The target is a YdhG-like domain-containing protein from the Terrabacteria group.

Target sequence: MQSRAADVDAYLAEVPTERWPVLVALRDRCRAALPGYEEGMAHGMPSYARRGIVAVAWASQKRYVSLYVMEAEVVDGHREELAASGASVGKGCIRFAGPEKIDLALVDRLLRATATSATALC

Starting nanobody, numbered sequentially along the chain: QVQLQESGGGLVQAGGSLRLSCAASAAISSFLAMGWYRQAPGKERAAAAAAVSSGLTKAADSVKGRFTISRDNAKNTVYLQMNSLKPEDTAVYYCAAMGYYSVVYDYWGQGTQVTVSS

Folding the sequences together gives this model.
Amino acid sequence: MQSRAADVDAYLAEVPTERWPVLVALRDRCRAALPGYEEGMAHGMPSYARRGIVAVAWASQKRYVSLYVMEAEVVDGHREELAASGASVGKGCIRFAGPEKIDLALVDRLLRATATSATALC
Amino acid sequence: QVQLQESGGGLVQAGGSLRLSCAASAAISSFLAMGWYRQAPGKERAAAAAAVSSGLTKAADSVKGRFTISRDNAKNTVYLQMNSLKPEDTAVYYCAAMGYYSVVYDYWGQGTQVTVSS
Repeated sequence: MQSRAADVDAYLAEVPTERWPVLVALRDRCRAALPGYEEGMAHGMPSYARRGIVAVAWASQKRYVSLYVMEAEVVDGHREELAASGASVGKGCIRFAGPEKIDLALVDRLLRATATSATALC
Repeated sequence: QVQLQESGGGLVQAGGSLRLSCAASAAISSFLAMGWYRQAPGKERAAAAAAVSSGLTKAADSVKGRFTISRDNAKNTVYLQMNSLKPEDTAVYYCAAMGYYSVVYDYWGQGTQVTVSS
């Protein structure tokens, strides 16, 4: 669901109370793993960018939670783990079939790989 | 195994207040979240409020401004302050907890009845 929220705080105020704790956790993991990235809203989604380039975004969708990891090599390096967790994986887009299917430990690993890869490209 | 025990329910007149307590058998600082759910007769159980370990809270729209969730980590207790109670708030109230790596509420109390008379 694309949101018209001005910032991530406003976005989280819109989500259903049942989903809210997991989405707050997802936000917290992004902030912790992506130091030096700017949190904001891109294409109606909470996003994390460095030097104006979005590296990670996520969204609470009607039937799933999306996590976008823009570096395809990071996603490709974790495909077996993602499949084992039951996530649907497209090009740079990871879909959990609801907040109850999110694997936060795997999310942490994807986020750390993103931060390491982006640093190496500098 | 975590055990949750609710207390503080009872009968109250409309417009009144109640404070529910939920004592946990483990440190509540170790949970991703704790919450209060309620189930009115003939209805599905629904979230009333939630609190995350960072201290942020959220209340459902139906109780926003009237219900406040809070935590006391030293006492391993979560509270629900219910003000301006209405007959439609009549329900069994359940405390629930979500483990740090769990994205579902794995732990539930047995429930405490709140009855609001008109």

All structures and effects here come from comparing computer predictions, not from measurement.

## Step 1: L32P, L56H and Y105W

Would a variant with L32P, L56H and Y105W be expected to outbind the starting design?

Result: Probably not; it would fall far short. The binder's Leu32 (CDR1), Leu56 (CDR2) and Tyr105 (CDR3) originally meet target Ala25, Trp20 and, faintly, Pro21. The variant cannot be placed reliably, and no single replacement can be blamed.

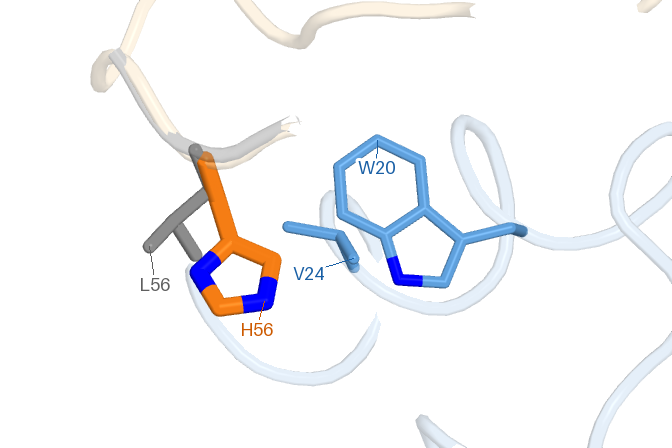
L56H overlaid on the earlier pose, with the old side chain gray, the new one orange, and target Trp20 and Val24 blue. These views use one predicted model apiece and draw its polar contacts as dashes; a bond that most other predictions lack is treated as absent in the text.

## Step 2: Y105L

Is Y105L predicted to be deleterious to binding?

Result: Yes. Tyrosine grazes target Pro21, whereas leucine makes no consistent contact. A flat ring may suit proline better.

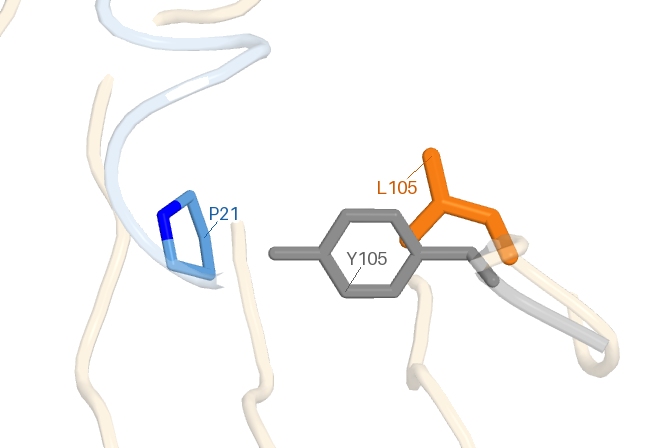
Y105L beside target Pro21.

## Step 3: L32D

What is the expected binding outcome of L32D?

Result: Likely impaired. Aspartate trades leucine's contact with target Ala25 for a salt bridge to Arg29, and binder Tyr101 gains target Arg29 and Leu104. These gains apparently do not repay the lost hydrophobic packing.

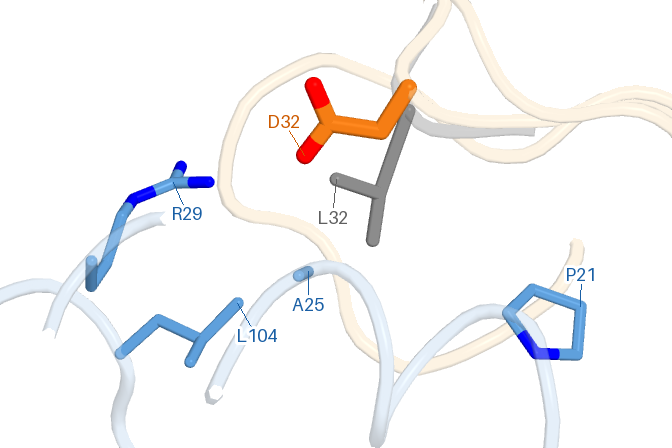
L32D with target Ala25 and Arg29.

## Step 4: V52L

Does predicted binding drop with V52L?

Result: No, it climbs. This CDR2 position keeps target Trp20 and Val24 but releases Pro21. The binder shifts, moving its Leu32 from target Ala25 to Asp28 and bringing its Leu56 against target Leu12. The longer side chain may seat it better on this hydrophobic patch. This variant becomes the parent sequence, on which further replacements are made.

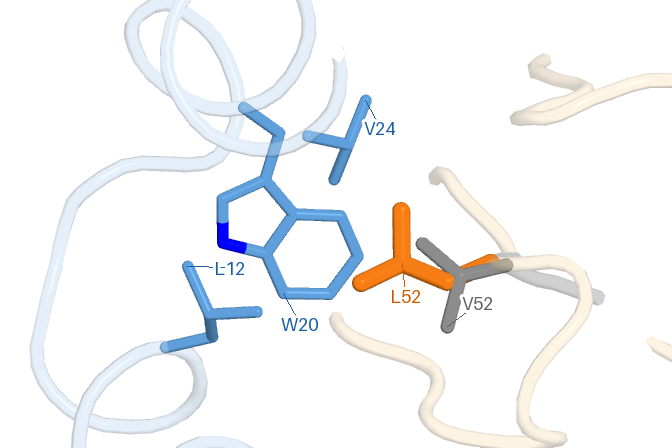
V52L with target Leu12, Trp20 and Val24, the old binder overlaid on the new pose.

## Step 5: S54N

Does S54N make a better, worse or equivalent predicted binder?

Result: Much worse. Ser54 in CDR2 lightly brushes target Asp9, while asparagine finds no lasting partner. The binder shifts, undoing the Asp28 and Leu12 contacts gained in step 4.

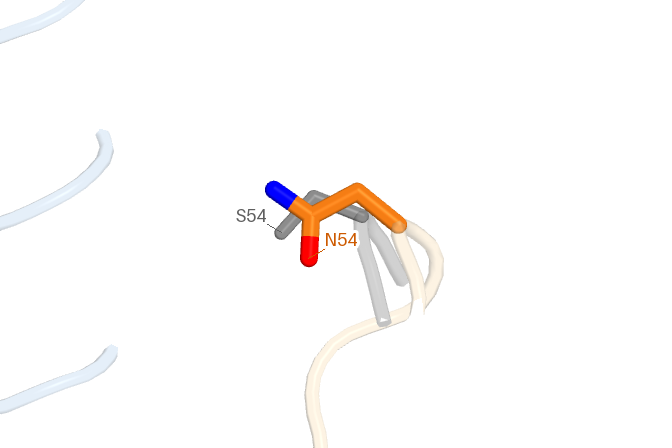
S54N, with the old binder overlaid on the new pose and no target residue near enough to draw.

## Step 6: S54K

How does S54K affect modelled recognition of the target?

Result: Recognition suffers badly. Lysine skims target Arg31, a like charge, instead of Asp9. Binder Leu56 loses target Trp20, and binder Lys58 loses its hydrogen bond to target Ala13. Since asparagine also fares poorly, serine's small size may matter.

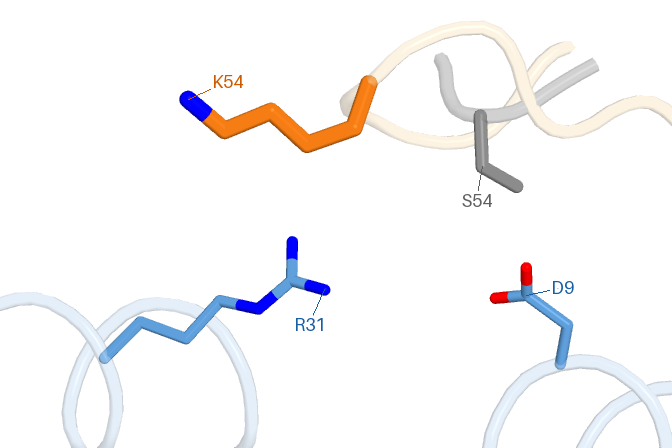
S54K with target Asp9 and Arg31.

## Step 7: A50Y, L52W and V103L

Would A50Y, L52W and V103L together beat the parent sequence in predicted binding?

Result: Probably not, by a wide margin. Binder Ala50 and Leu52 both lie against target Trp20, while Val103 in CDR3 meets target Ala25, Pro99, Ile102 and Leu104. Enlarging all three leaves no trustworthy pose. Crowding is plausible, but its source is not isolated.

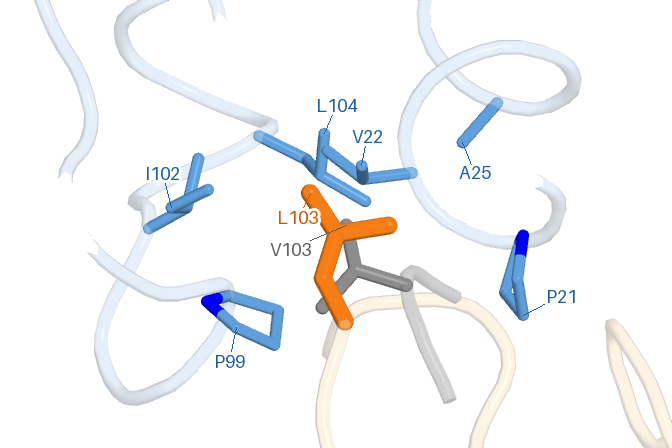
V103L with target Ala25, Pro99, Ile102 and Leu104.

## Step 8: L52Y

Is L52Y expected to harm binding?

Result: Yes. Tyrosine keeps target Trp20 and Val24 and adds Pro21, but the pose moves. Binder Ser53 gains a hydrogen bond to target Asp28, while binder Ala50 loses target Thr17 and Trp20. With valine also behind leucine, an intermediate size seems to fit best.

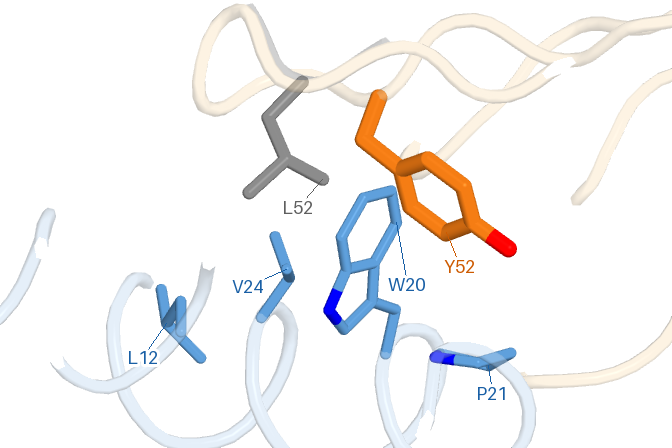
L52Y with target Trp20, Pro21 and Val24.

## Step 9: A51Y

What binding outcome is predicted for A51Y?

Result: Likely severely impaired. Ala51 in CDR2 only just reaches target Trp20, and with tyrosine the docking becomes uncertain. The ring may lack room.

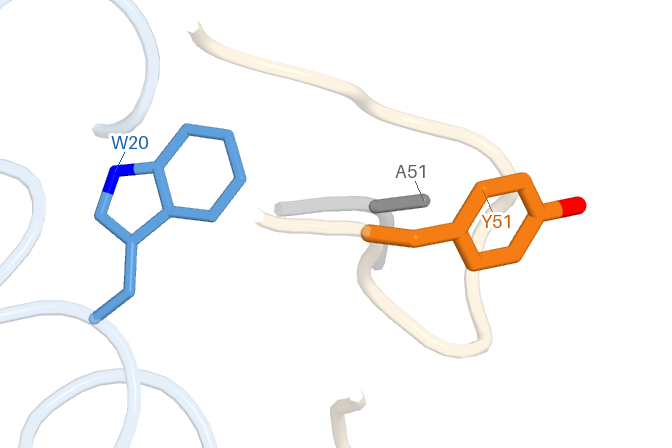
A51Y beside target Trp20.

## Step 10: L32V

Does computed binding drop with L32V?

Result: Yes, sharply. Leucine rests against target Asp28, and valine yields no dependable pose. Given aspartate's earlier showing, both reach and hydrophobicity may count here.

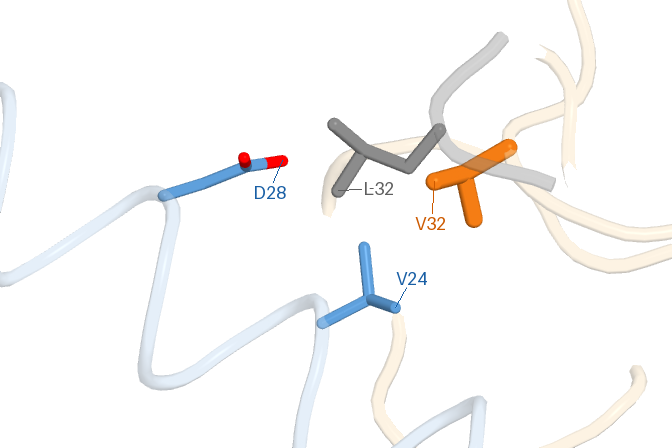
L32V with target Val24 and Asp28.

## Step 11: K58L

Is the K58L variant predicted to bind better, worse or equally well?

Result: Better. Lys58 in CDR2 hydrogen-bonds to the backbone of target Ala13 and Val15 and lies against Thr17 and Trp20. Leucine gives up those bonds and nestles among target Leu12, Ala13 and Trp20. Binder Ala47 also gains Trp20, although Leu52 loses it. Covering this nonpolar patch seems worth more than the hydrogen bonds. K58L joins the parent sequence.

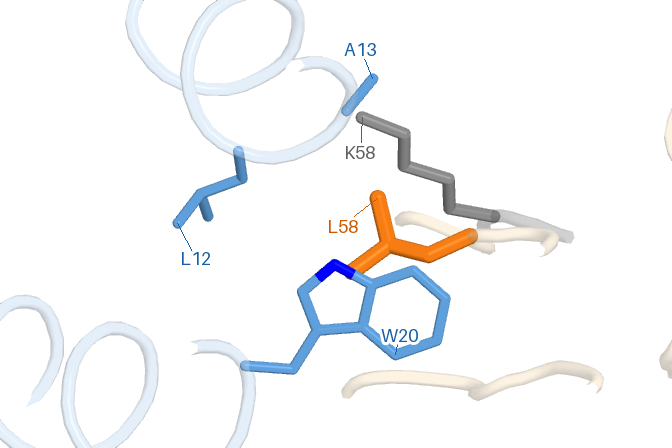
K58L with target Leu12, Ala13 and Trp20, the old binder overlaid on the new pose.

## Step 12: M98L

What does M98L do to predicted recognition?

Result: Recognition looks essentially the same. Met98 in CDR3 touches target Pro21, Val24 and Ala25, while leucine keeps only Pro21, suggesting the other contacts are dispensable. Methionine stays.

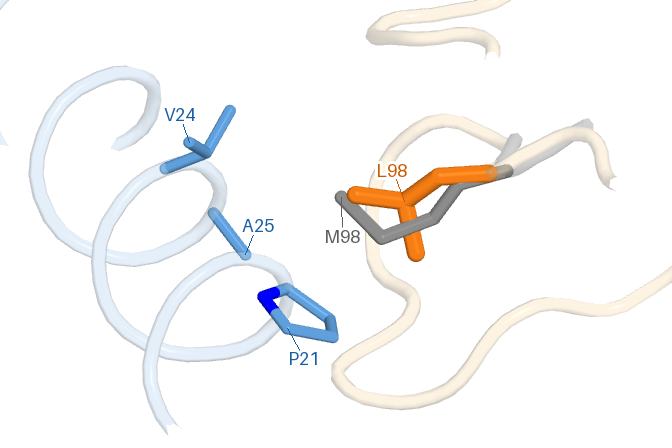
M98L with target Pro21, Val24 and Ala25.

## Step 13: L56N

If built, would the L56N variant be expected to outbind the parent sequence?

Result: Probably not; it would fall short. Leucine contacts target Asp9 and Leu12, but asparagine retains only Asp9. A polar amide is presumably a poor partner for Leu12.

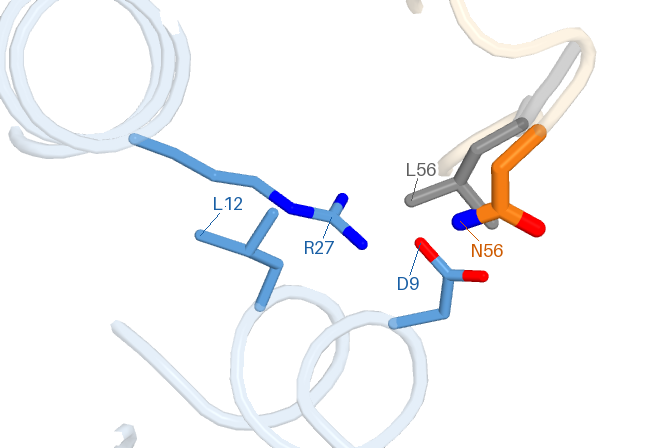
L56N with target Asp9 and Leu12.

## Step 14: G99R, Y101W and Y105F

Are G99R, Y101W and Y105F together deleterious to modelled binding?

Result: No, they are advantageous. In CDR3, neither glycine nor arginine at 99 holds a target contact, and Phe105 meets target Pro21 as tyrosine does. Trp101 keeps target Arg29, Leu104 and Asp108, but loses Ala105 and tyrosine's hydrogen bond to Arg29. Its broader ring may cover this surface better, though no replacement can be credited alone. All three enter the parent sequence.

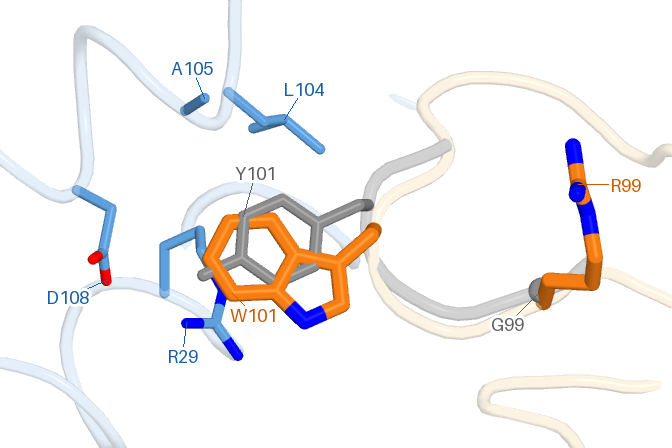
Y101W and G99R with target Arg29, Leu104, Ala105 and Asp108.

## Step 15: S102E

How is S102E expected to bind relative to the parent sequence?

Result: Likely comparably. Serine and glutamate at this CDR3 position both just brush target Ala25 and Leu104, so the charge seems to matter little. Serine stays.

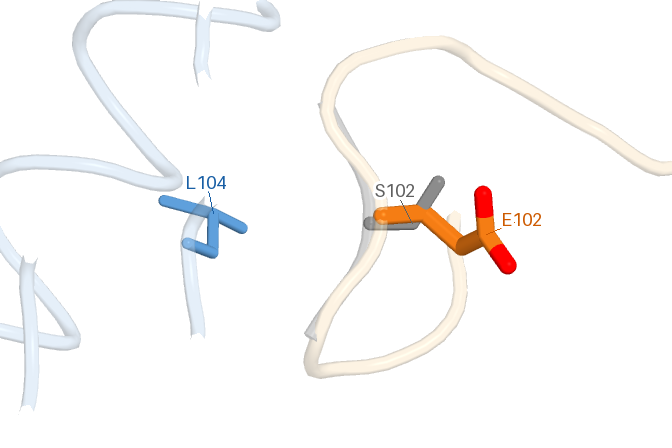
S102E beside target Leu104.

## Step 16: S102F

Does predicted binding drop with S102F?

Result: Yes, steeply. Phenylalanine loses serine's faint contacts, and its neighbours rearrange: binder Tyr100 leaves target Asp28, and binder Met98 trades target Ala25 for Val24. Since glutamate is tolerated, the rigid, bulky ring may be what disturbs the loop.

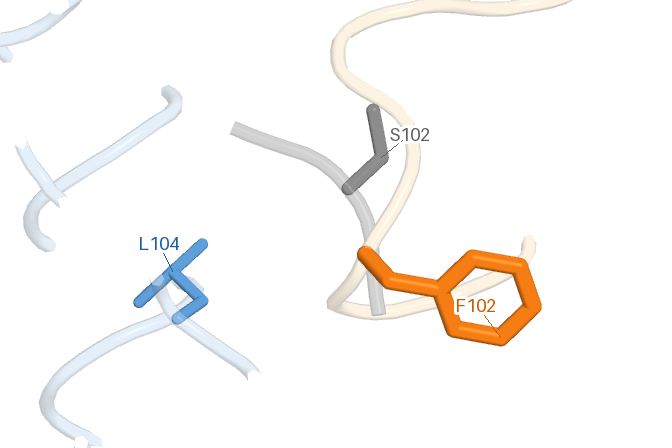
S102F beside target Leu104.

## Step 17: S102T

Does S102T give a better, worse or equivalent binder in the prediction?

Result: Equivalent. Threonine, similarly small and polar, keeps the light touch on target Ala25 and Leu104. Binder Val103 gains target Pro99 without evident benefit, and serine stays.

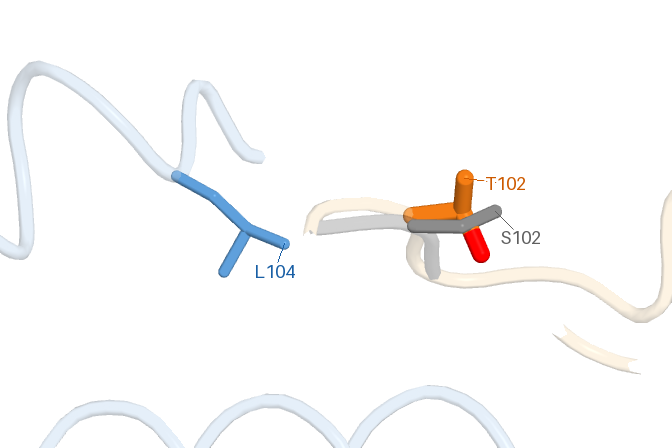
S102T beside target Leu104.

## What this target wants

The best design carries V52L, K58L, G99R, Y101W and Y105F. Its modelled interface is confident, and it is predicted to bind far better than the start.

Final sequence: QVQLQESGGGLVQAGGSLRLSCAASAAISSFLAMGWYRQAPGKERAAAAAALSSGLTLAADSVKGRFTISRDNAKNTVYLQMNSLKPEDTAVYYCAAMRYWSVVFDYWGQGTQVTVSS

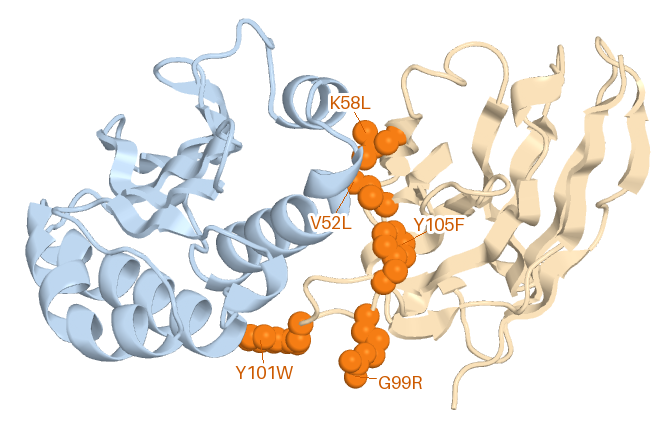
The final complex, with the target pale blue, the binder pale orange and the changed side chains as orange spheres.

The predictions favor mostly hydrophobic coverage of the target's helices. In CDR2, leucines at 52, 56 and 58 cover target Val24, Leu12, Ala13 and Trp20, with binder Ala47 and Ala50 also against Trp20. In CDR1, leucine is preferred at 32, beside target Val24 and Asp28.

In CDR3, the favored arrangement puts binder Trp101 across target Arg29, Leu104 and Asp108, and binder Phe105 on target Pro21, although these replacements are only tested in combination. Binder Tyr100 and Val103 add contacts with target Asp28 and Leu104. Position 98 accepts methionine or leucine, and 102 accepts serine, threonine or glutamate.

The predictions disfavor tyrosine at 51 or 52, phenylalanine at 102, asparagine or lysine at 54, asparagine at 56, aspartate or valine at 32, and leucine at 105. A new salt bridge or hydrogen bond is no guarantee of improvement here, where nonpolar side chains of the right size appear to matter more.